# Minibinder substitutions against a Photorhabdus CDI immunity protein

The target is a CDI immunity protein domain-containing protein from Photorhabdus.

Target sequence: MNKEQISWLMTTKDYLYQDHGRDLYDVIYATLSEDKMSYKLFLKMASEGHGFSPSEGFSYALDQDWDIPEEFNEVTFFLGEYESLSISPNHFVQLMQYITDAYIQAYPNDKASVELYMEQLRERYP

Starting binder: MLREFVRASGARTLEELRAFLRRYFNATYMPLRRDGRLRYKVHLVSRDGTDYFIFEFLAEDGYFDPDEIRVVRED

Computed backbone of the complex, before any changes:
């Protein structure tokens, strides 16, 4: 994906880095910049409880990635050889809403789809 | 059916599976470790980006059993 197609995401970086969203930003950036999937599909996967690993040793996990999904209580990020901070599921939803708002400004034709996925995500992690 | 597709490939190792799946998908392998057991969750995105599948399997010593694949998401 070229630089202009992901420039909308770059506008979220300072906010995410200041609000415990550094690892989330980095996962999404790697996913989009390496053309692994679209943001819309990434958000759809998250709304269904699936994390992702854009490269070896770099991942995040949601409830369907846990052996017992009902025990899920934190969104965990792994970056290289060290353990990163976890965030609450509710905070993850707040950060995803912020990112999705930026996405909608760049791609207004996708608004209905991504708003539906955000509603599903909020229902999953109230 | 995704399980039948993988079974028909004849793949039994991770290397064989990666080689097979890259012909058809942008495939990404998420390792999951719990209780000392290594599992892979595989995300398949079709080359035109319209289809998306997820399946899991237990990997032991670089091998997997296609009959033990769990299909997580199938369009």
């Amino acid at each position: 994906m070229n630089k202009e197609q992901i420039s909308w995401l770059m506008t979220t970086k300072d906010y995410l880095y200041q609000d415990h969203g550094r690892d989330l930003y980095d996962v999404i950036y790697a996913t989009l910049s390496e053309d692994k999937m679209s943001y819309k599909l990434f958000l759809k996967m998250a709304s269904e409880g699936h994390g992702f690993s854009p490269s070896e040793g770099f991942s995040y996990a949601l409830d369907q990635d846990w052996d017992i999904p009902e025990e899920f209580n934190e969104v965990t990020f792994f970056l290289g050889e060290y353990e990163s901070l976890s965030i609450s599921p509710n905070h993850f939803v707040q950060l995803m809403q912020y990112i999705t708002d930026a996405y909608i400004q760049a791609y207004p034709n996708d608004k209905a789809s991504v708003e539906l996925y955000m509603e599903q995500l909020r229902e999953r992690y109230p | 059916m995704l399980r039948e597709f993988v079974r028909a490939s004849g793949a039994r190792t991770l290397e064989e599976l990666r080689a097979f799946l890259r012909r058809y998908f942008n495939a990404t392998y998420m390792p999951l470790r719990r209780d000392g057991r290594l599992r892979y969750k595989v995300h398949l995105v079709s080359r035109d980006g319209t289809d998306y599948f997820i399946f899991e399997f237990l990997a032991e010593d670089g091998y997997f059993d296609p009959d033990e694949i769990r299909v997580v998401r199938e369009d």

All structures and outcomes here are computed predictions, with nothing measured at the bench.

## Mutant 1

With T28->S in the binder's first strand, predicted binding is greatly improved. Serine keeps threonine's contact with target F52 and adds a hydrogen bond to the backbone of target S53, perhaps because losing a methyl group lets the hydroxyl reorient. Binder Y52 also gains a hydrogen bond to target E48. This mutant becomes the template.

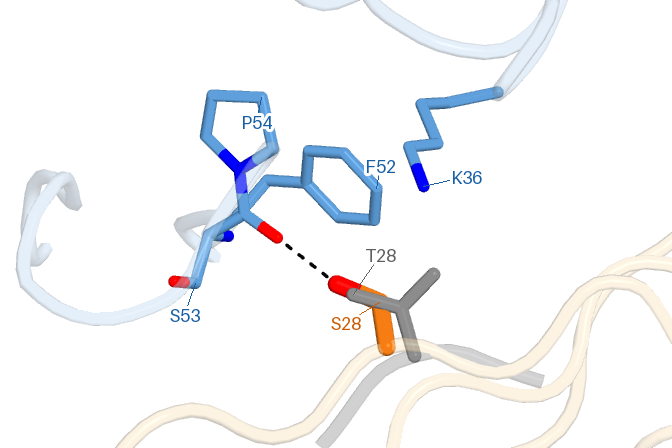
T28->S near target F52 and S53, with the old side chain gray, the new one orange and target residues blue. The close-ups each come from a single predicted structure, whose polar contacts are dashed; only those that persist from model to model count as bonds in the text.

## Mutant 2

Combining R34->Y, V45->Q and Y52->E is expected to give a much weaker binder, and no reliable complex emerges. The substitutions remove a salt bridge to target D67, put a polar group against target M37 and probably bring a like charge near target E48.

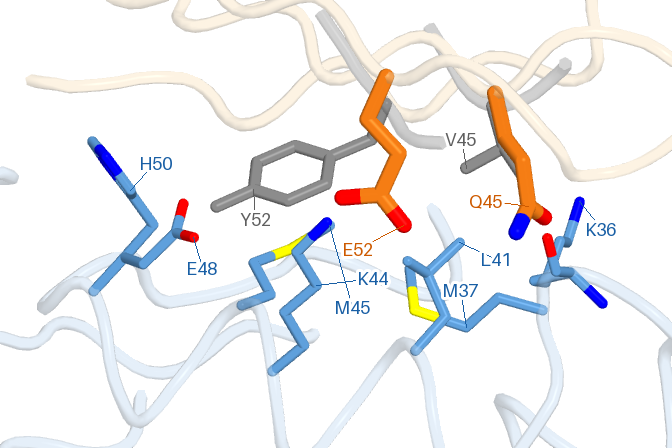
Y52->E and V45->Q, overlaid on the template's pose, near target M37, M45 and E48.

## Mutant 3

V45->I, I54->V and R73->K together improve predicted binding. Where valine reaches only target M37, isoleucine also meets L41, M45 and F52. Binder V54 still contacts target H50, while K73 gives up the salt bridge to target E48. Fuller hydrophobic packing is a plausible cause, though not isolated here. All three substitutions enter the template.

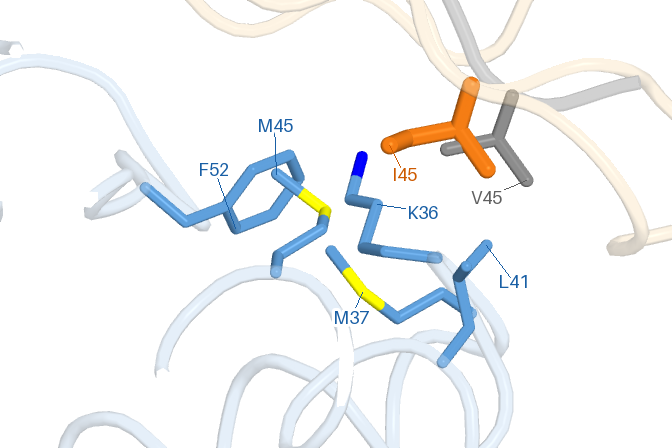
V45->I among target M37, L41, M45 and F52.

## Mutant 4

Predicted binding falls sharply with L32->V, R34->Y and Y52->L, and the placement is uncertain. Binder L32 only grazes the target, so the likelier costs are arginine's salt bridge to target D67 and tyrosine's hydrogen bond to target E48.

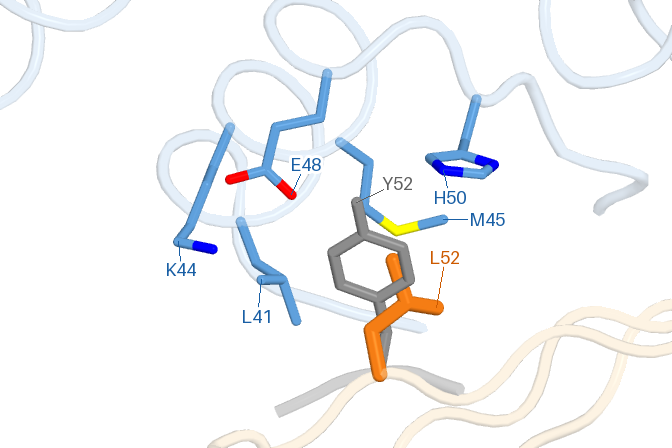
Y52->L, overlaid on the template's pose, near target M45, E48 and H50.

## Mutant 5

The mutant carrying L32->E, R39->T and K73->N is expected to be a far weaker binder, with no dependable pose. It adds an acid near target D65 and removes a salt bridge to target D67, both plausibly unfavorable on this negatively charged loop region.

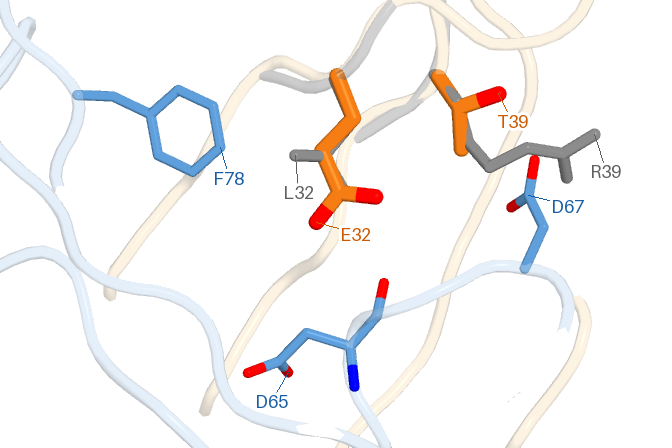
L32->E and R39->T, overlaid on the template's pose, near target D65 and D67.

## Mutant 6

R18->H, Y29->Q and M30->Y greatly reduce predicted binding. The first two positions have little or no target contact. Tyrosine at 30 hydrogen-bonds to target D65 but loses methionine's packing against target F52 and A61, while binder H43 loses its own bond to D65. The rigid ring may fit poorly.

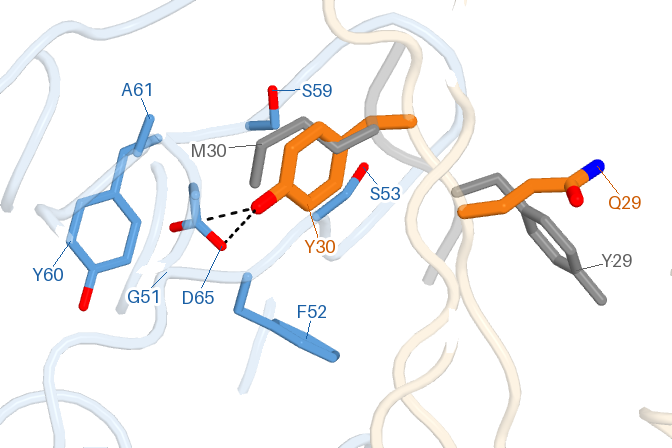
M30->Y and Y29->Q near target F52, S53, S59 and D65.

## Mutant 7

A much weaker binder is expected from M30->I, R34->E and V54->I, which yield no trustworthy pose. Glutamate reverses the charge facing target D67, and branched isoleucine may lack methionine's reach. Position 54 is less suspect, since earlier templates carry isoleucine there.

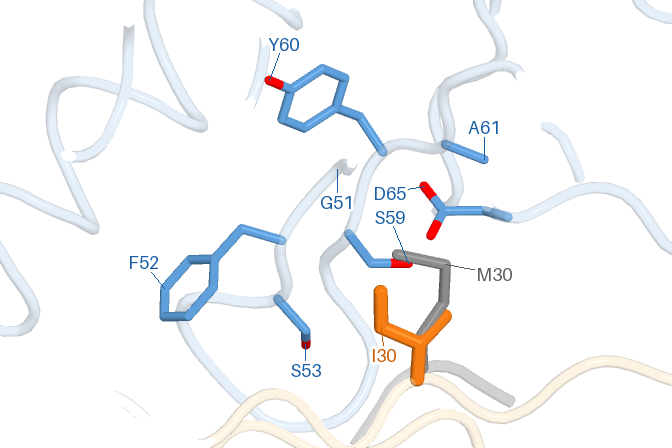
M30->I near target F52, S59, A61 and D65.

## Mutant 8

With M30->S alone, predicted binding is greatly reduced. Methionine lies against target F52, S59, A61 and D65, whereas serine merely brushes target S53. Binder H43 also loses its hydrogen bond to target D65, suggesting that methionine both fills space and supports its neighbor.

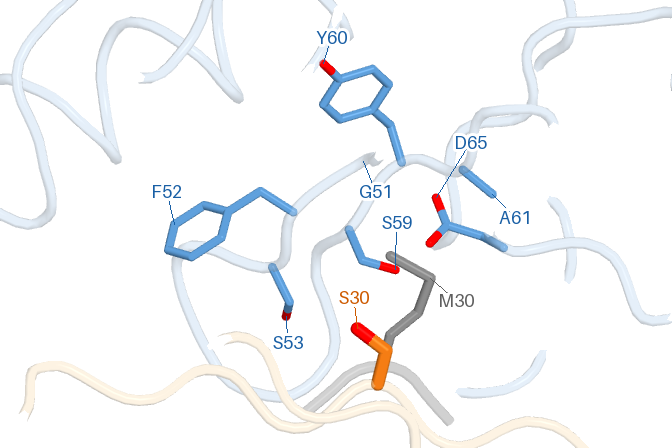
M30->S near target F52, S53, S59 and A61.

## Mutant 9

I45->R by itself is expected to make a much weaker binder, and the complex cannot be placed reliably. Isoleucine nestles among target M37, L41, M45 and F52, a hydrophobic patch where burying a charge is probably costly.

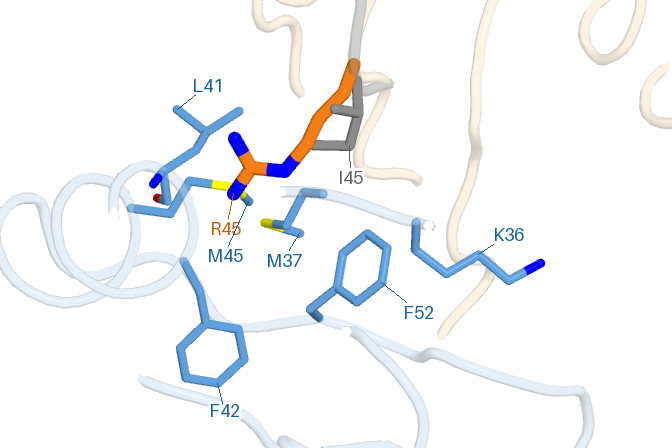
I45->R, overlaid on the template's pose, among target M37, L41, M45 and F52.

## Mutant 10

For S28->N, R33->K and K73->V, predicted binding drops steeply and the pose is unresolved. Only binder S28 has substantial target contacts, and the larger asparagine may be unable to reproduce its hydrogen bond to the backbone of target S53.

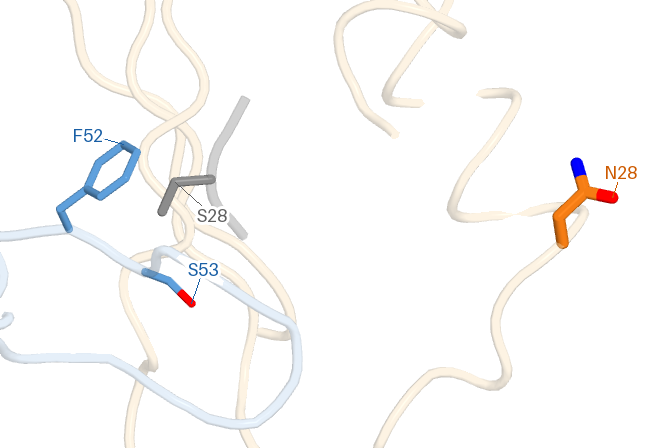
S28->N, overlaid on the template's pose, beside target F52 and S53.

## Mutant 11

S28->Y, R39->N and H43->T leave predicted binding greatly reduced, without a convincing complex. Tyrosine may crowd serine's site, asparagine cannot form a salt bridge with target D67, and threonine is probably too short to copy histidine's hydrogen bonds to target D65 and the G51 backbone.

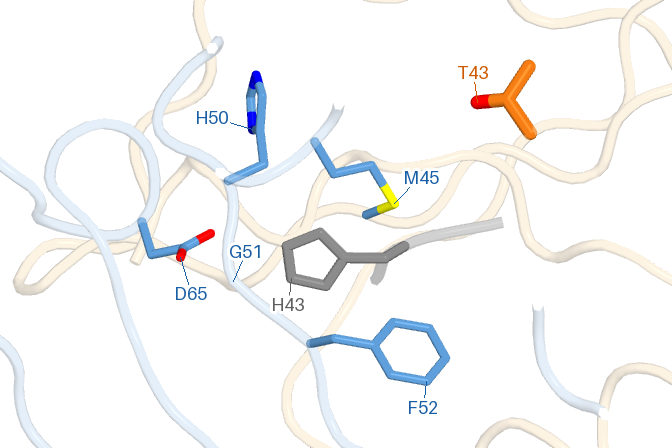
H43->T, overlaid on the template's pose, near target G51, F52 and D65.

## Mutant 12

With L32->H, I45->D and V72->S, the design is expected to be a far weaker binder and has no reliable pose. Binder positions 32 and 72 only skim the target. Aspartate at 45, like arginine before it, likely clashes with the patch's hydrophobic character.

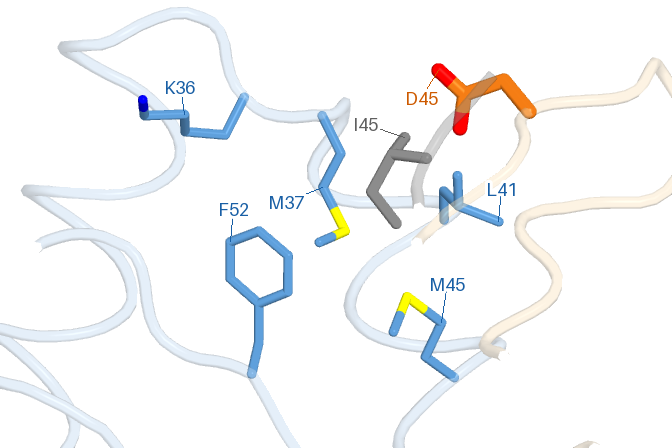
I45->D, overlaid on the template's pose, among target M37, L41, M45 and F52.

## Mutant 13

Predicted binding is much reduced by L32->Y, K41->S and Y52->F, and the arrangement is uncertain. Serine probably cannot match lysine's reach to the backbone of target Q64, and phenylalanine lacks the hydroxyl that bonds to target E48. Added bulk at 32 could also contribute.

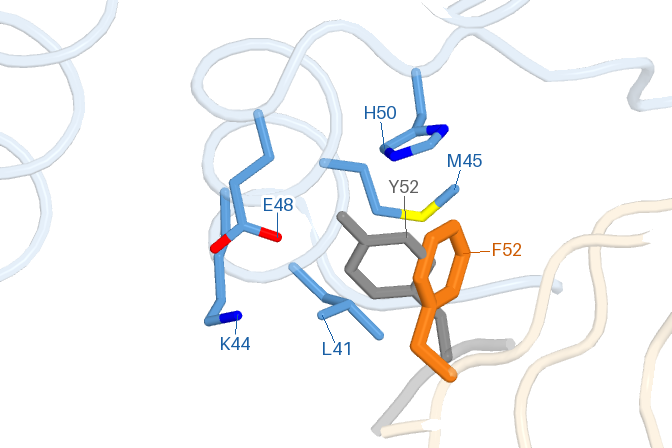
Y52->F, overlaid on the template's pose, near target M45, E48 and H50.

## Mutant 14

R34->K, Y63->R and I69->V give what is expected to be a stronger binder. Lysine stays against target D67 but loses arginine's salt bridge, and the two loop positions make no lasting target contact. Elsewhere, binder R39 gains a hydrogen bond to the backbone of target D65, and binder M30 reaches target G51. The benefit may be indirect and cannot be assigned to one substitution. This is the new template.

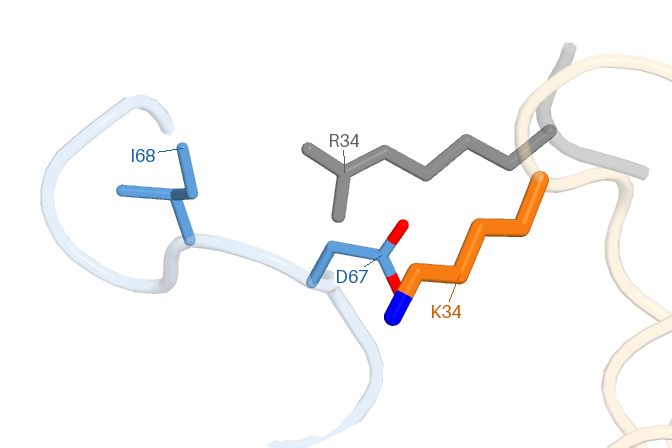
R34->K beside target D67 and I68.

## Mutant 15

With Y29->F, D35->R and R39->V, predicted binding is reduced. Position 29 still just grazes target S53. The new R35 forms a salt bridge with target D67, but valine loses R39's salt bridge and its bond to the target D65 backbone. Binder M30 also loses target G51 and A61. Relocating the charge apparently does not compensate.

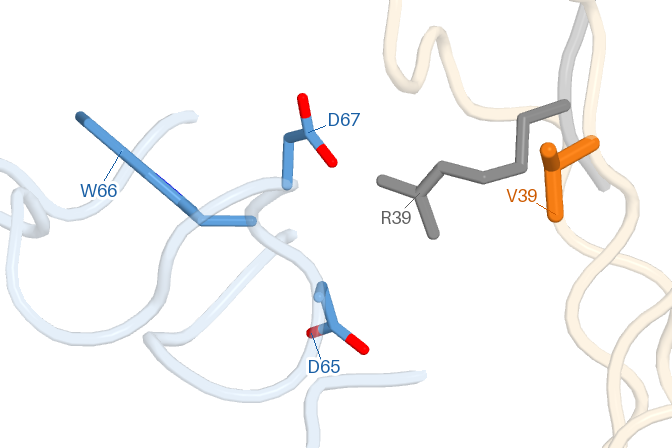
R39->V near target D65, W66 and D67.

## Mutant 16

Y29->R, D51->E and Y52->L are expected to produce a much weaker binder, with no settled pose. Binder positions 29 and 51 are marginal contacts, so suspicion falls on position 52, where leucine offers neither a ring for target M45 and H50 nor a hydroxyl for E48.

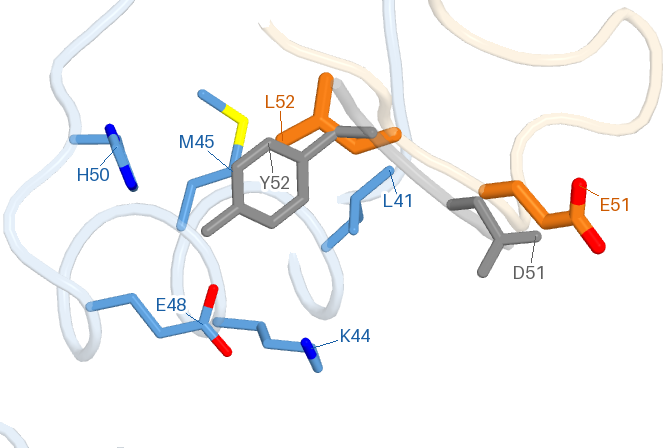
Y52->L and D51->E near target L41, M45, E48 and H50.

## Mutant 17

Under L32->I, H43->Y and Y52->F, predicted binding is greatly reduced. Isoleucine loses leucine's contacts with target D65 and F78. Both new rings keep their packing, but the hydrogen bonds to the target G51 backbone and to target E48 disappear. New salt bridges from binder K41 and K73 evidently do not offset the losses.

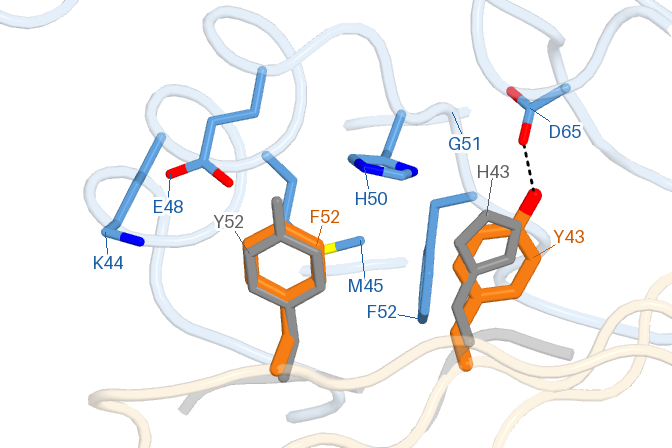
H43->Y and Y52->F near target M45, E48, G51 and D65.

## Mutant 18

M30->H alone is expected to make a far weaker binder. Histidine hydrogen-bonds to target S59 and keeps touching target A61, but loses G51, F52 and D65 on the target. As with tyrosine, a new polar bond seems a poor exchange for methionine's flexible packing.

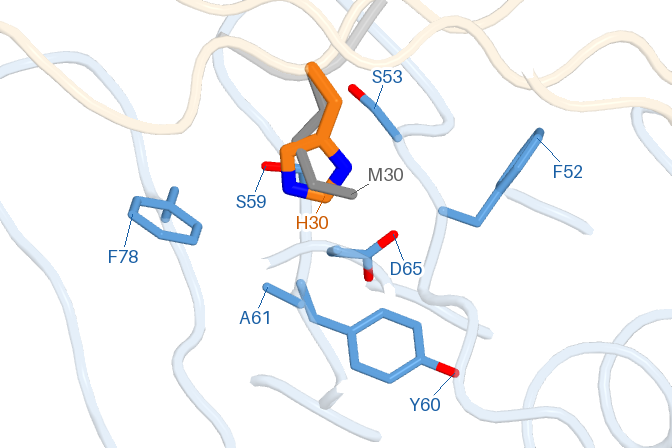
M30->H near target F52, S59, A61 and D65.

## What the predictions favor

Mutant 14 is the best design overall, with a confidently modelled interface and predicted binding far above the start. It carries T28->S, R34->K, V45->I, I54->V, Y63->R, I69->V and R73->K.

Final binder: MLREFVRASGARTLEELRAFLRRYFNASYMPLRKDGRLRYKVHLISRDGTDYFVFEFLAEDGRFDPDEVRVVKED

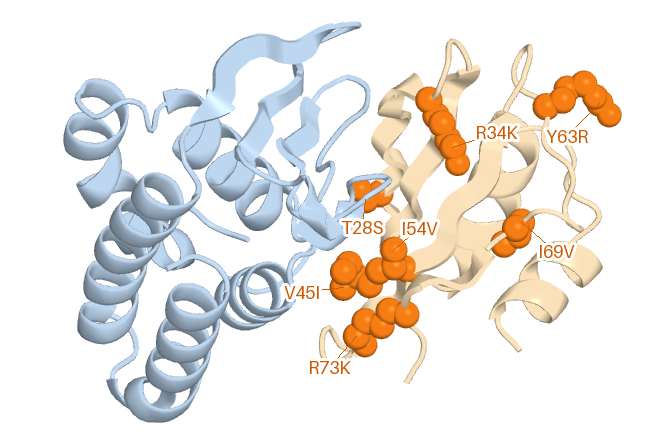
The final complex, with the target pale blue, the binder pale orange and side chains that differ from the start as orange spheres.

Single substitutions give the clearest guidance. The predictions favor a small serine at binder position 28 for the target S53 backbone, flexible methionine at 30 across target F52, S59 and A61, and a hydrophobic residue such as isoleucine at 45 against target M37, L41, M45 and F52.

Combined substitutions suggest, less firmly, keeping binder H43 and Y52, which both pack and hydrogen-bond, and L32 beside target F78. Basic residues at binder positions 34, 39 and 41 appear to suit the target's Q64 to D67 stretch. Binder N26 bonds to the backbone of target D35 and K36 but is untested.

The predictions argue against charge at binder position 45, small or ring-shaped polar residues at 30, acids facing target D65, D67 or E48, and trading established packing for an extra polar contact.